Q: The target is [ribosomal protein bS18]-alanine N-acetyltransferase from Actinomycetes: MRRDDLPGVLALEHALFGGQAWSEAMLRAELDDTANRWYVLVEDEGGLAAYAGLAVLGDEAHVMTIGTAPGRQRQGIGRALLRALLAEAELREVRQTVLEVRVDNAAAIALYESEGFEQVAIRKRYYQPEDVDAAVMIRA

The starting nanobody, numbered sequentially, is: QVQLQESGGGLVQAGGSLRLSCAASGNIDSSWFMGWYRQAPGKEREFVAAILLPSIKIYADSVKGRFTISRDNAKNTVYLQMNSLKPEDTAVYYCASVGQNYWGQGTQVTVSS

Backbone model:
């Protein structure tokens, strides 16, 4: 993912996450930190299908985002992106991988559990403005 | 048991092309996410490209537009077409099953300036 990709990514980010969508400034900051960030895209003739991002900070990795276009879901793209992020974390020799996810996102939680994540905490009212709790999940 | 064997590496001049092949043996599932990684001298192994389906491909930013990954499930083979090669593409290239932790032994690619 490069700065030239941001218009398409931001459009999909807003479509998927609404009021919780990342700002352009947040995404630019992520892309500028190439040493500690790894962001990837899936594209085809129909345009941007999906994107994902990983942060590696010391011996810990964070799944920062995984977004799949609504018309491209249920094709295994989200799982493929998650596995790519986990493989990158393994190459960087992290001790564990962490993420936050909306507690009401049952599909995402089920995906993460199937790939070895476990819920370890709740962060109350983490997602604003909807005031939704986050499940904190860890994969060792 | 799965074994991955790379081929097609070699010495090429900058601007040239190479095609890498990864033959898989054993019980490989067509739903496996297959890919290429590379390791330059003195550097960490890094992601190059991965494929699940013909329409589901991921490329590293440094190779996007120059490299094309493809897959032939009938032959149990993954390909990496490398065009417009640069000296910085010089590395050992590894075939991998992303998520199943199977790795090939690697093939050397050397791009001379």
């Amino acid at each position: 993912m490069r700065r030239d990709d941001l218009p398409g990514v931001l459009a999909l980010e807003h479509a998927l996450f609404g009021g919780q969508a990342w700002s352009e400034a947040m995404l630019r900051a992520e892309l500028d930190d190439t040493a500690n960030r790894w962001y990837v895209l899936v594209e085809d003739e129909g345009g941007l299908a999906a994107y994902a991002g990983l942060a590696v900070l010391g011996d810990e990795a964070h799944v920062m985002t995984i977004g799949t276009a609504p018309g491209r879901q249920r094709q295994g793209i989200g799982r493929a992106l998650l596995r790519a992020l986990l493989a990158e974390a393994e190459l960087r020799e992290v001790r564990q991988t962490v993420l936050e996810v909306r507690v009401d996102n049952a599909a995402a939680i089920a995906l993460y559990e199937s790939e070895g994540f476990e819920q370890v905490a709740i962060r109350k009212r983490y997602y604003q403005p909807e005031d939704v709790d986050a499940a904190v999940m860890i994969r060792a | 048991q799965v074994q991955l064997q790379e081929s097609g590496g070699g010495l090429v001049q900058a601007g040239g092309s190479l095609r890498l092949s990864c033959a898989a043996s054993g019980n490989i599932d067509s739903s496996w996410f297959m890919g290429w990684y590379r390791q330059a001298p003195g550097k960490e192994r890094e992601f190059v490209a991965a494929i699940l389906l013909p329409s589901i491909k991921i490329y590293a930013d440094s190779v996007k537009g120059r490299f094309t990954i493809s897959r032939d499930n009938a032959k149990n083979t993954v390909y990496l077409q490398m065009n417009s090669l640069k000296p910085e593409d010089t590395a050992v290239y590894y075939c991998a099953s992303v998520g199943q932790n199977y790795w090939g032994q690697g093939t050397q690619v050397t791009v001379s300036s």

All structures and binding outcomes here are computed rather than measured.

Is it correct that the nanobody with S55T, K57L and I58F outperforms the starting design?

A: No, it is predicted to underperform. Of these CDR2 residues, I58 originally rests against the target's V40 and L81, while S55 and K57 only graze the target strand around V42. The variant cannot be placed confidently, and no single substitution can be blamed. The start remains the current lead.

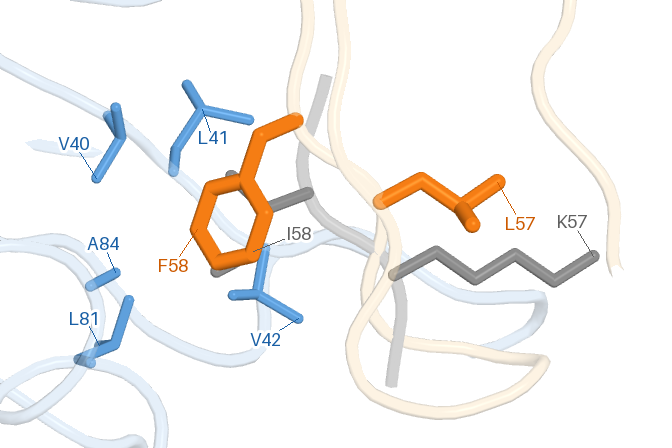
I58F and K57L near target V40, L41, V42 and L81, with old side chains gray, new ones orange and target residues blue. Here and below, any dashes link polar atoms that lie close in one sampled model; the discussion ignores those that don't recur across predictions.

Q: Should I58Y alone be considered a downgrade?

A: Yes, a predicted downgrade, with no reliable binding pose. Tyrosine's rigid ring and polar hydroxyl may fit poorly where isoleucine meets the target's hydrophobic V40 and L81.

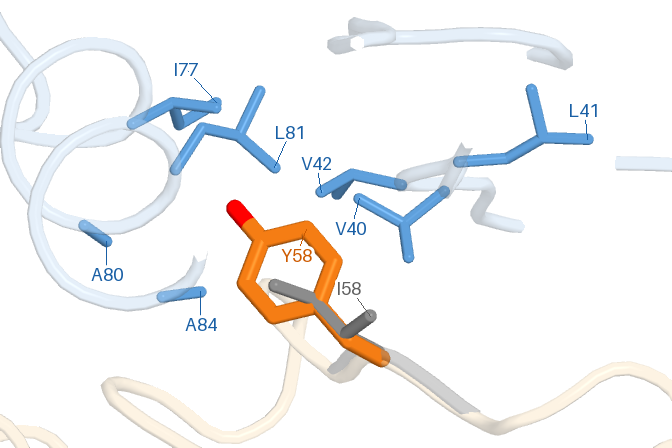
I58Y laid onto the earlier pose, near target V40, V42 and L81.

Q: Does K57A make the binder stickier?

A: No, it is modelled as less sticky, and its placement is uncertain. Alanine removes a long, positively charged side chain, but that lysine only brushes the target's L41 and V42, so the contacts don't explain the loss.

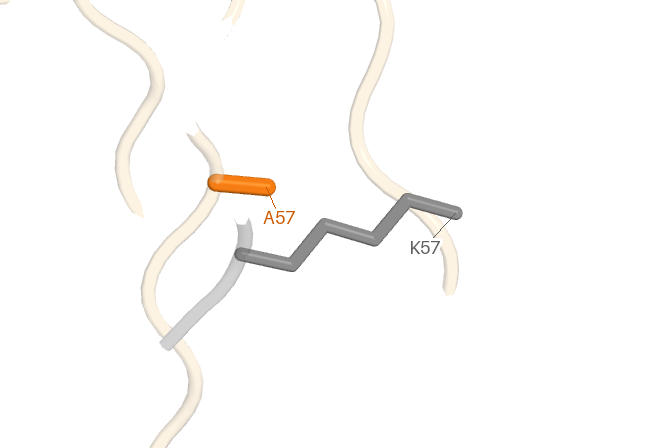
K57A, with no target residue close enough to draw.

Q: Does I58W make the association less stable?

A: Yes, predicted stability falls, and no dependable pose emerges. As with tyrosine, a bulky aromatic ring probably cannot take isoleucine's place against the target's V40 and L81.

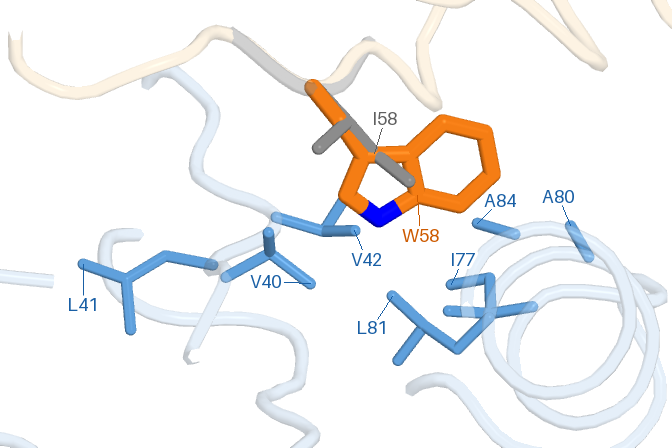
I58W laid onto the earlier pose, near target V40, V42 and L81.

Q: Does W32D strengthen or weaken the complex?

A: It is predicted to strengthen it greatly, and this design becomes the current lead. In CDR1, W32 has no steady partner, whereas aspartate lies against R83 on a target helix and forms a salt bridge with it. The binder's D29 gains a salt bridge and S31 a hydrogen bond to the same arginine, while its F33 takes over from I58 against target L81. Matching the arginine's positive charge likely drives the gain.

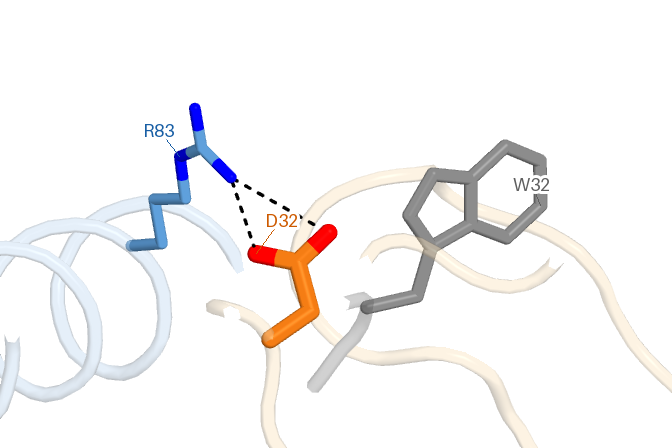
W32D beside target R83.

Q: Does adding F33L, I56N and G99R give a design that outperforms the current lead?

A: No, it underperforms badly in the prediction and has no trustworthy pose. Beforehand, F33 in CDR1 contacts target A80 and L81, I56 in CDR2 contacts target V42, and G99 in CDR3 skims target R83. Poorer hydrophobic packing or repulsion between arginines could be responsible, but the effects can't be separated.

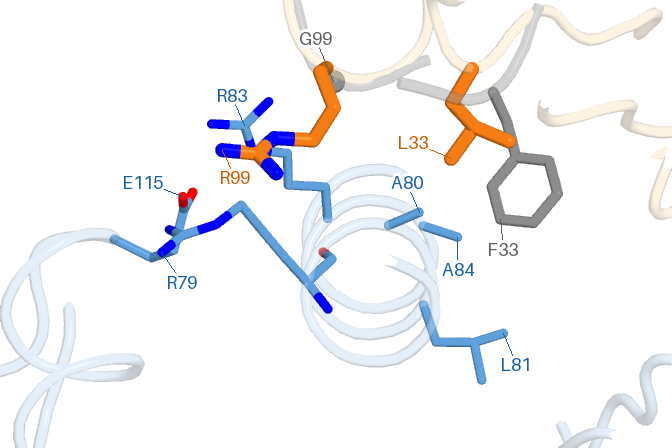
G99R and F33L laid onto the earlier pose, near target A80, L81 and R83.

Q: Is S31G a downgrade from the current lead?

A: No, it is essentially a lateral move in predicted binding, so the lead stays. This CDR1 serine hydrogen-bonds to target R83, while glycine merely grazes target A80. The bond seems dispensable, perhaps because the binder's D32 already engages that arginine.

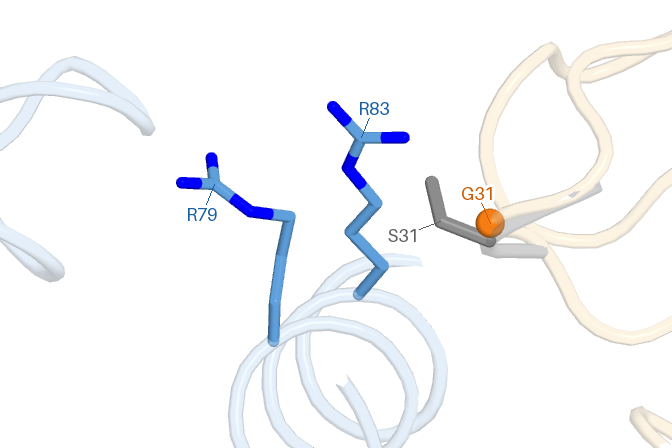
S31G near target R79 and R83.

Q: Do S31G, K57R and V98I together make the binder stickier?

A: Yes, it is predicted to be stickier, and all three are carried forward. Where K57 only brushes the target strand, R57 makes a backbone-to-backbone hydrogen bond with target E43. In CDR3, I98 keeps valine's contact with target A84, while G31 again gives up the bond to target R83. Since S31G alone is neutral, the other substitutions probably contribute, though neither is isolated. The new bond uses the main chain, so it may reflect how the loop sits.

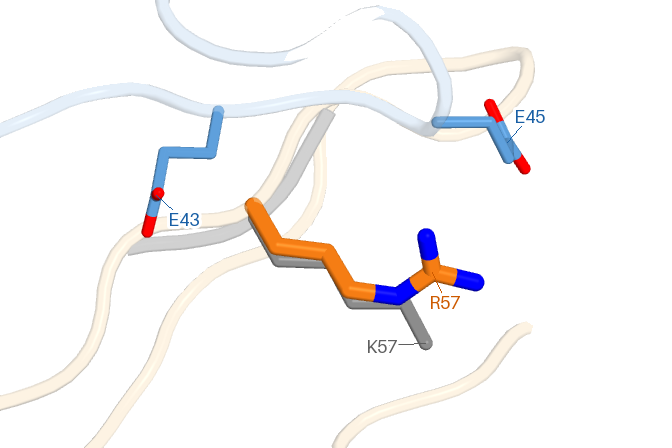
K57R near target E43 and E45.

Q: Does F33R make the association less stable?

A: Yes, the computed association is far less stable, with no convincing placement. Phenylalanine lies on the target's nonpolar A80 and L81. Arginine would bring a charge onto that patch, close to the target's positive R83, which is probably costly.

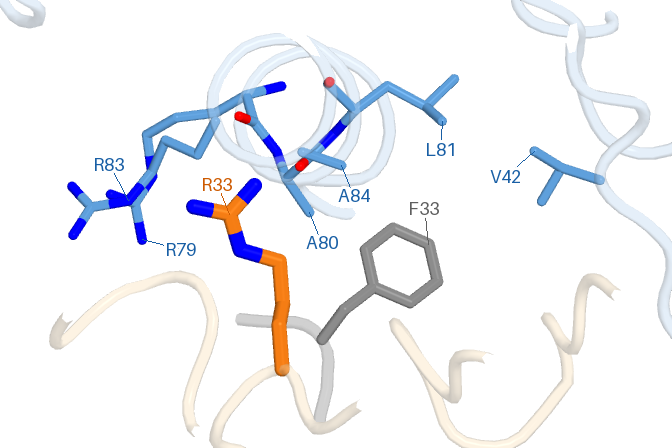
F33R laid onto the earlier pose, near target A80, L81 and R83.

Q: Does L52I strengthen or weaken the complex?

A: It weakens the modelled complex sharply. This CDR2 leucine touches target I77 and A80, but isoleucine keeps only A80. The binder's F33 shifts from target L81 to R83, its D32 stops packing against that arginine, and its R57 loses the bond to target E43. Branching nearer the backbone may unsettle the surrounding fit.

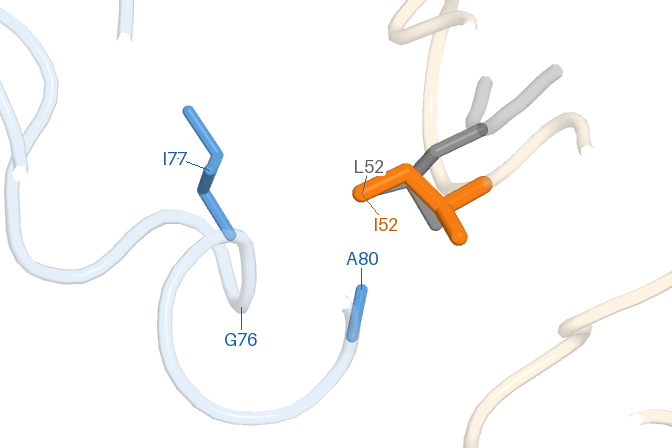
L52I near target G76, I77 and A80.

Q: Is it correct that G99Q outperforms the current lead?

A: No, it is expected to bind far worse, and its pose is unresolved. In the current lead, G99's backbone hydrogen-bonds to target R83. Glycine may allow a close approach or backbone shape that larger residues cannot, which would also fit the design containing G99R.

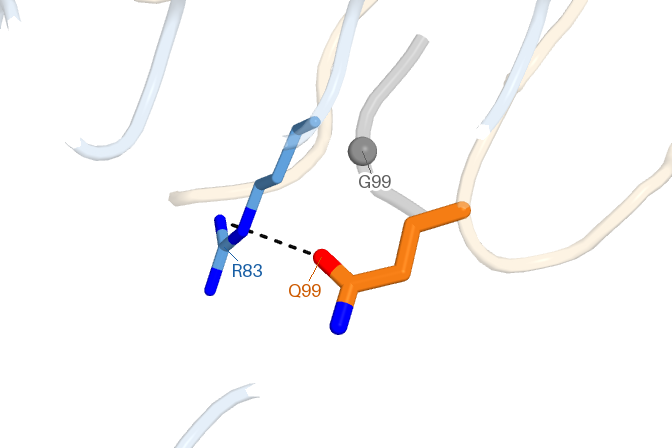
G99Q beside target R83.

Q: Should I98L count as a downgrade?

A: Yes, a large predicted downgrade. Leucine meets target A87 instead of A84, a turn further along the helix. The binder also loses D32's packing on target R83 and R57's bond to target E43. Valine and isoleucine both branch at the beta carbon and both reach target A84, so that shape seems to suit this position.

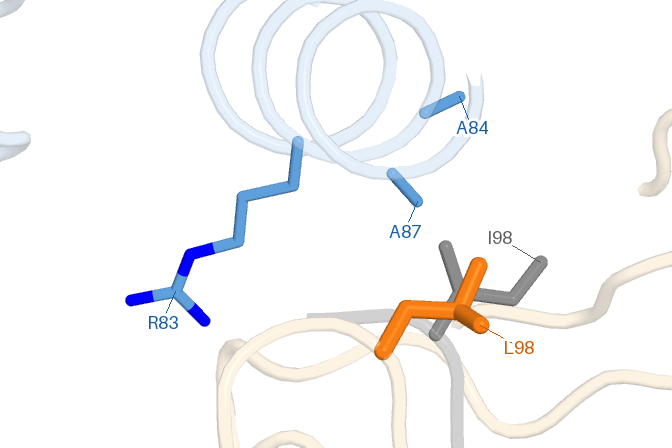
I98L near target R83, A84 and A87.

Q: Does L52V make the binder stickier?

A: No, it is predicted to be much less sticky. Like isoleucine, valine keeps target A80 but loses target I77, with the same changes at the binder's D32, F33 and R57. Position 52 appears to need leucine's shape, with its branch further out.

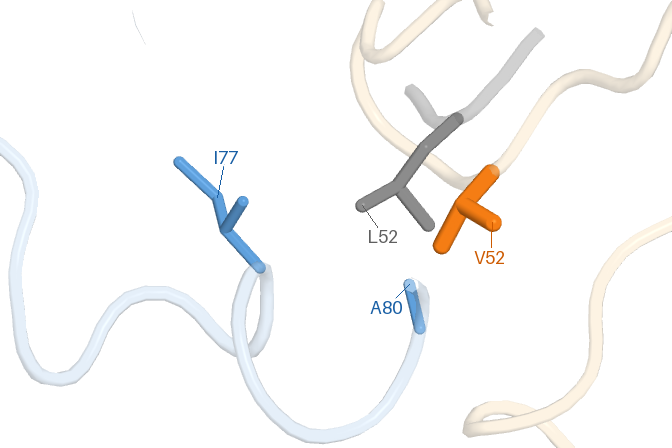
L52V near target I77 and A80.

Q: Does I58M make the association less stable?

A: No, the modelled association becomes more stable, making this the current lead. Methionine touches target V40 and V42, just as isoleucine does by this stage. The binder's F33 gains target V42, while its framework W103 leaves target L91. A flexible, unbranched chain plausibly adapts to this hydrophobic strand in a way rigid rings cannot.

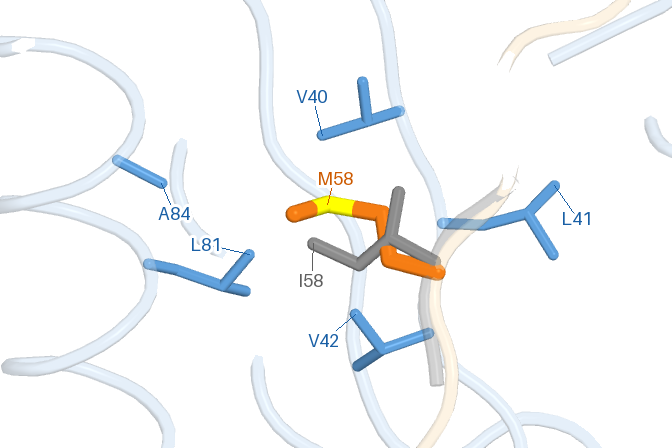
I58M near target V40, V42 and L81.

Q: Does F33Y strengthen or weaken the complex?

A: It weakens it greatly in the prediction. The ring keeps target A80 but trades target V42 and L81 for A84. The binder also loses I98's contact with target A84 and the hydrogen bonds from its S55 and G99 to target E45 and R83, respectively. The added hydroxyl probably suits this nonpolar site poorly and displaces the ring.

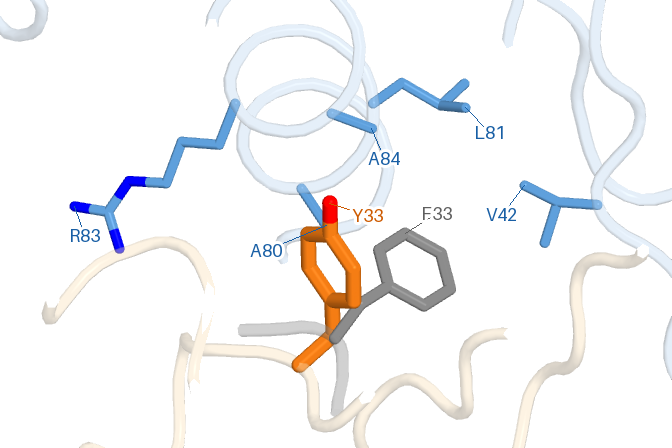
F33Y near target V42, A80, L81 and A84.

Q: Does F33Y combined with R57Y and N101S outperform the current lead?

A: No, its predicted binding is far worse. Y33 again misses target V42 and L81, lying on target A80 and R83. Y57 lacks the backbone bond to target E43, and position 101 in CDR3 hardly reaches target E90 either way. The binder also loses D32's salt bridge, L52's contact with target I77 and S55's hydrogen bond. F33Y is damaging alone and may explain much of this, but the roles of the others are unclear.

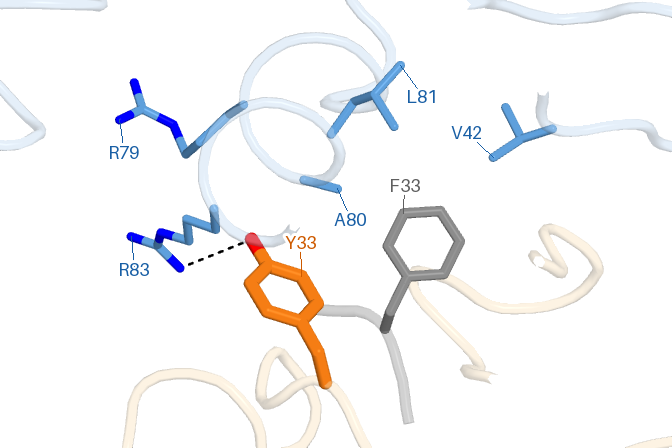
F33Y in the combined design, near target V42, A80, L81 and R83.

Q: Which design comes out best overall?

A: The one carrying S31G, W32D, K57R, I58M and V98I, which has a confidently modelled interface and is predicted to bind far better than the start: QVQLQESGGGLVQAGGSLRLSCAASGNIDSGDFMGWYRQAPGKEREFVAAILLPSIRMYADSVKGRFTISRDNAKNTVYLQMNSLKPEDTAVYYCASIGQNYWGQGTQVTVSS

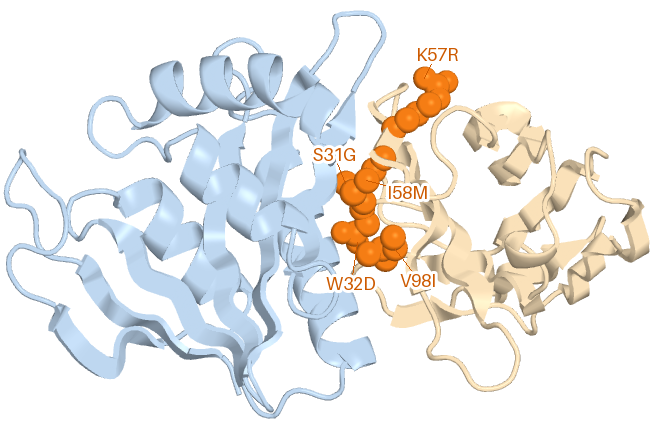
The whole final complex, with the target pale blue, the binder pale orange and side chains that differ from the start as orange spheres.

Q: What does this target want from a binder?

A: The predictions favor a closely fitted hydrophobic center with polar contacts around it. Against the target helix, they favor aspartate at binder position 32 to pair with target R83, and glycine at 99, whose backbone bonds to the same arginine. They also favor phenylalanine at 33 for target V42, A80 and L81, leucine at 52 for target I77 and A80, and a beta-branched residue at 98 for target A84.

Along the target strand, they favor methionine at 58 on target V40 and V42, and arginine at 57, though its evidence comes from a combination. The binder's I56 adds hydrophobic packing, and its S55 bonds to target E45. Framework contacts are present but untested: Y37 and R45 with target L91, F47 with target W38, D61 with target M1 and R2, and K64 with target E43.

The predictions disfavor aromatic rings at binder position 58, arginine or tyrosine at 33, beta-branching at 52, alanine at 57, leucine at 98 and long side chains at 99. Even conservative substitutions can carry a large predicted cost here, so a side chain's shape needs as much attention as its hydrophobicity.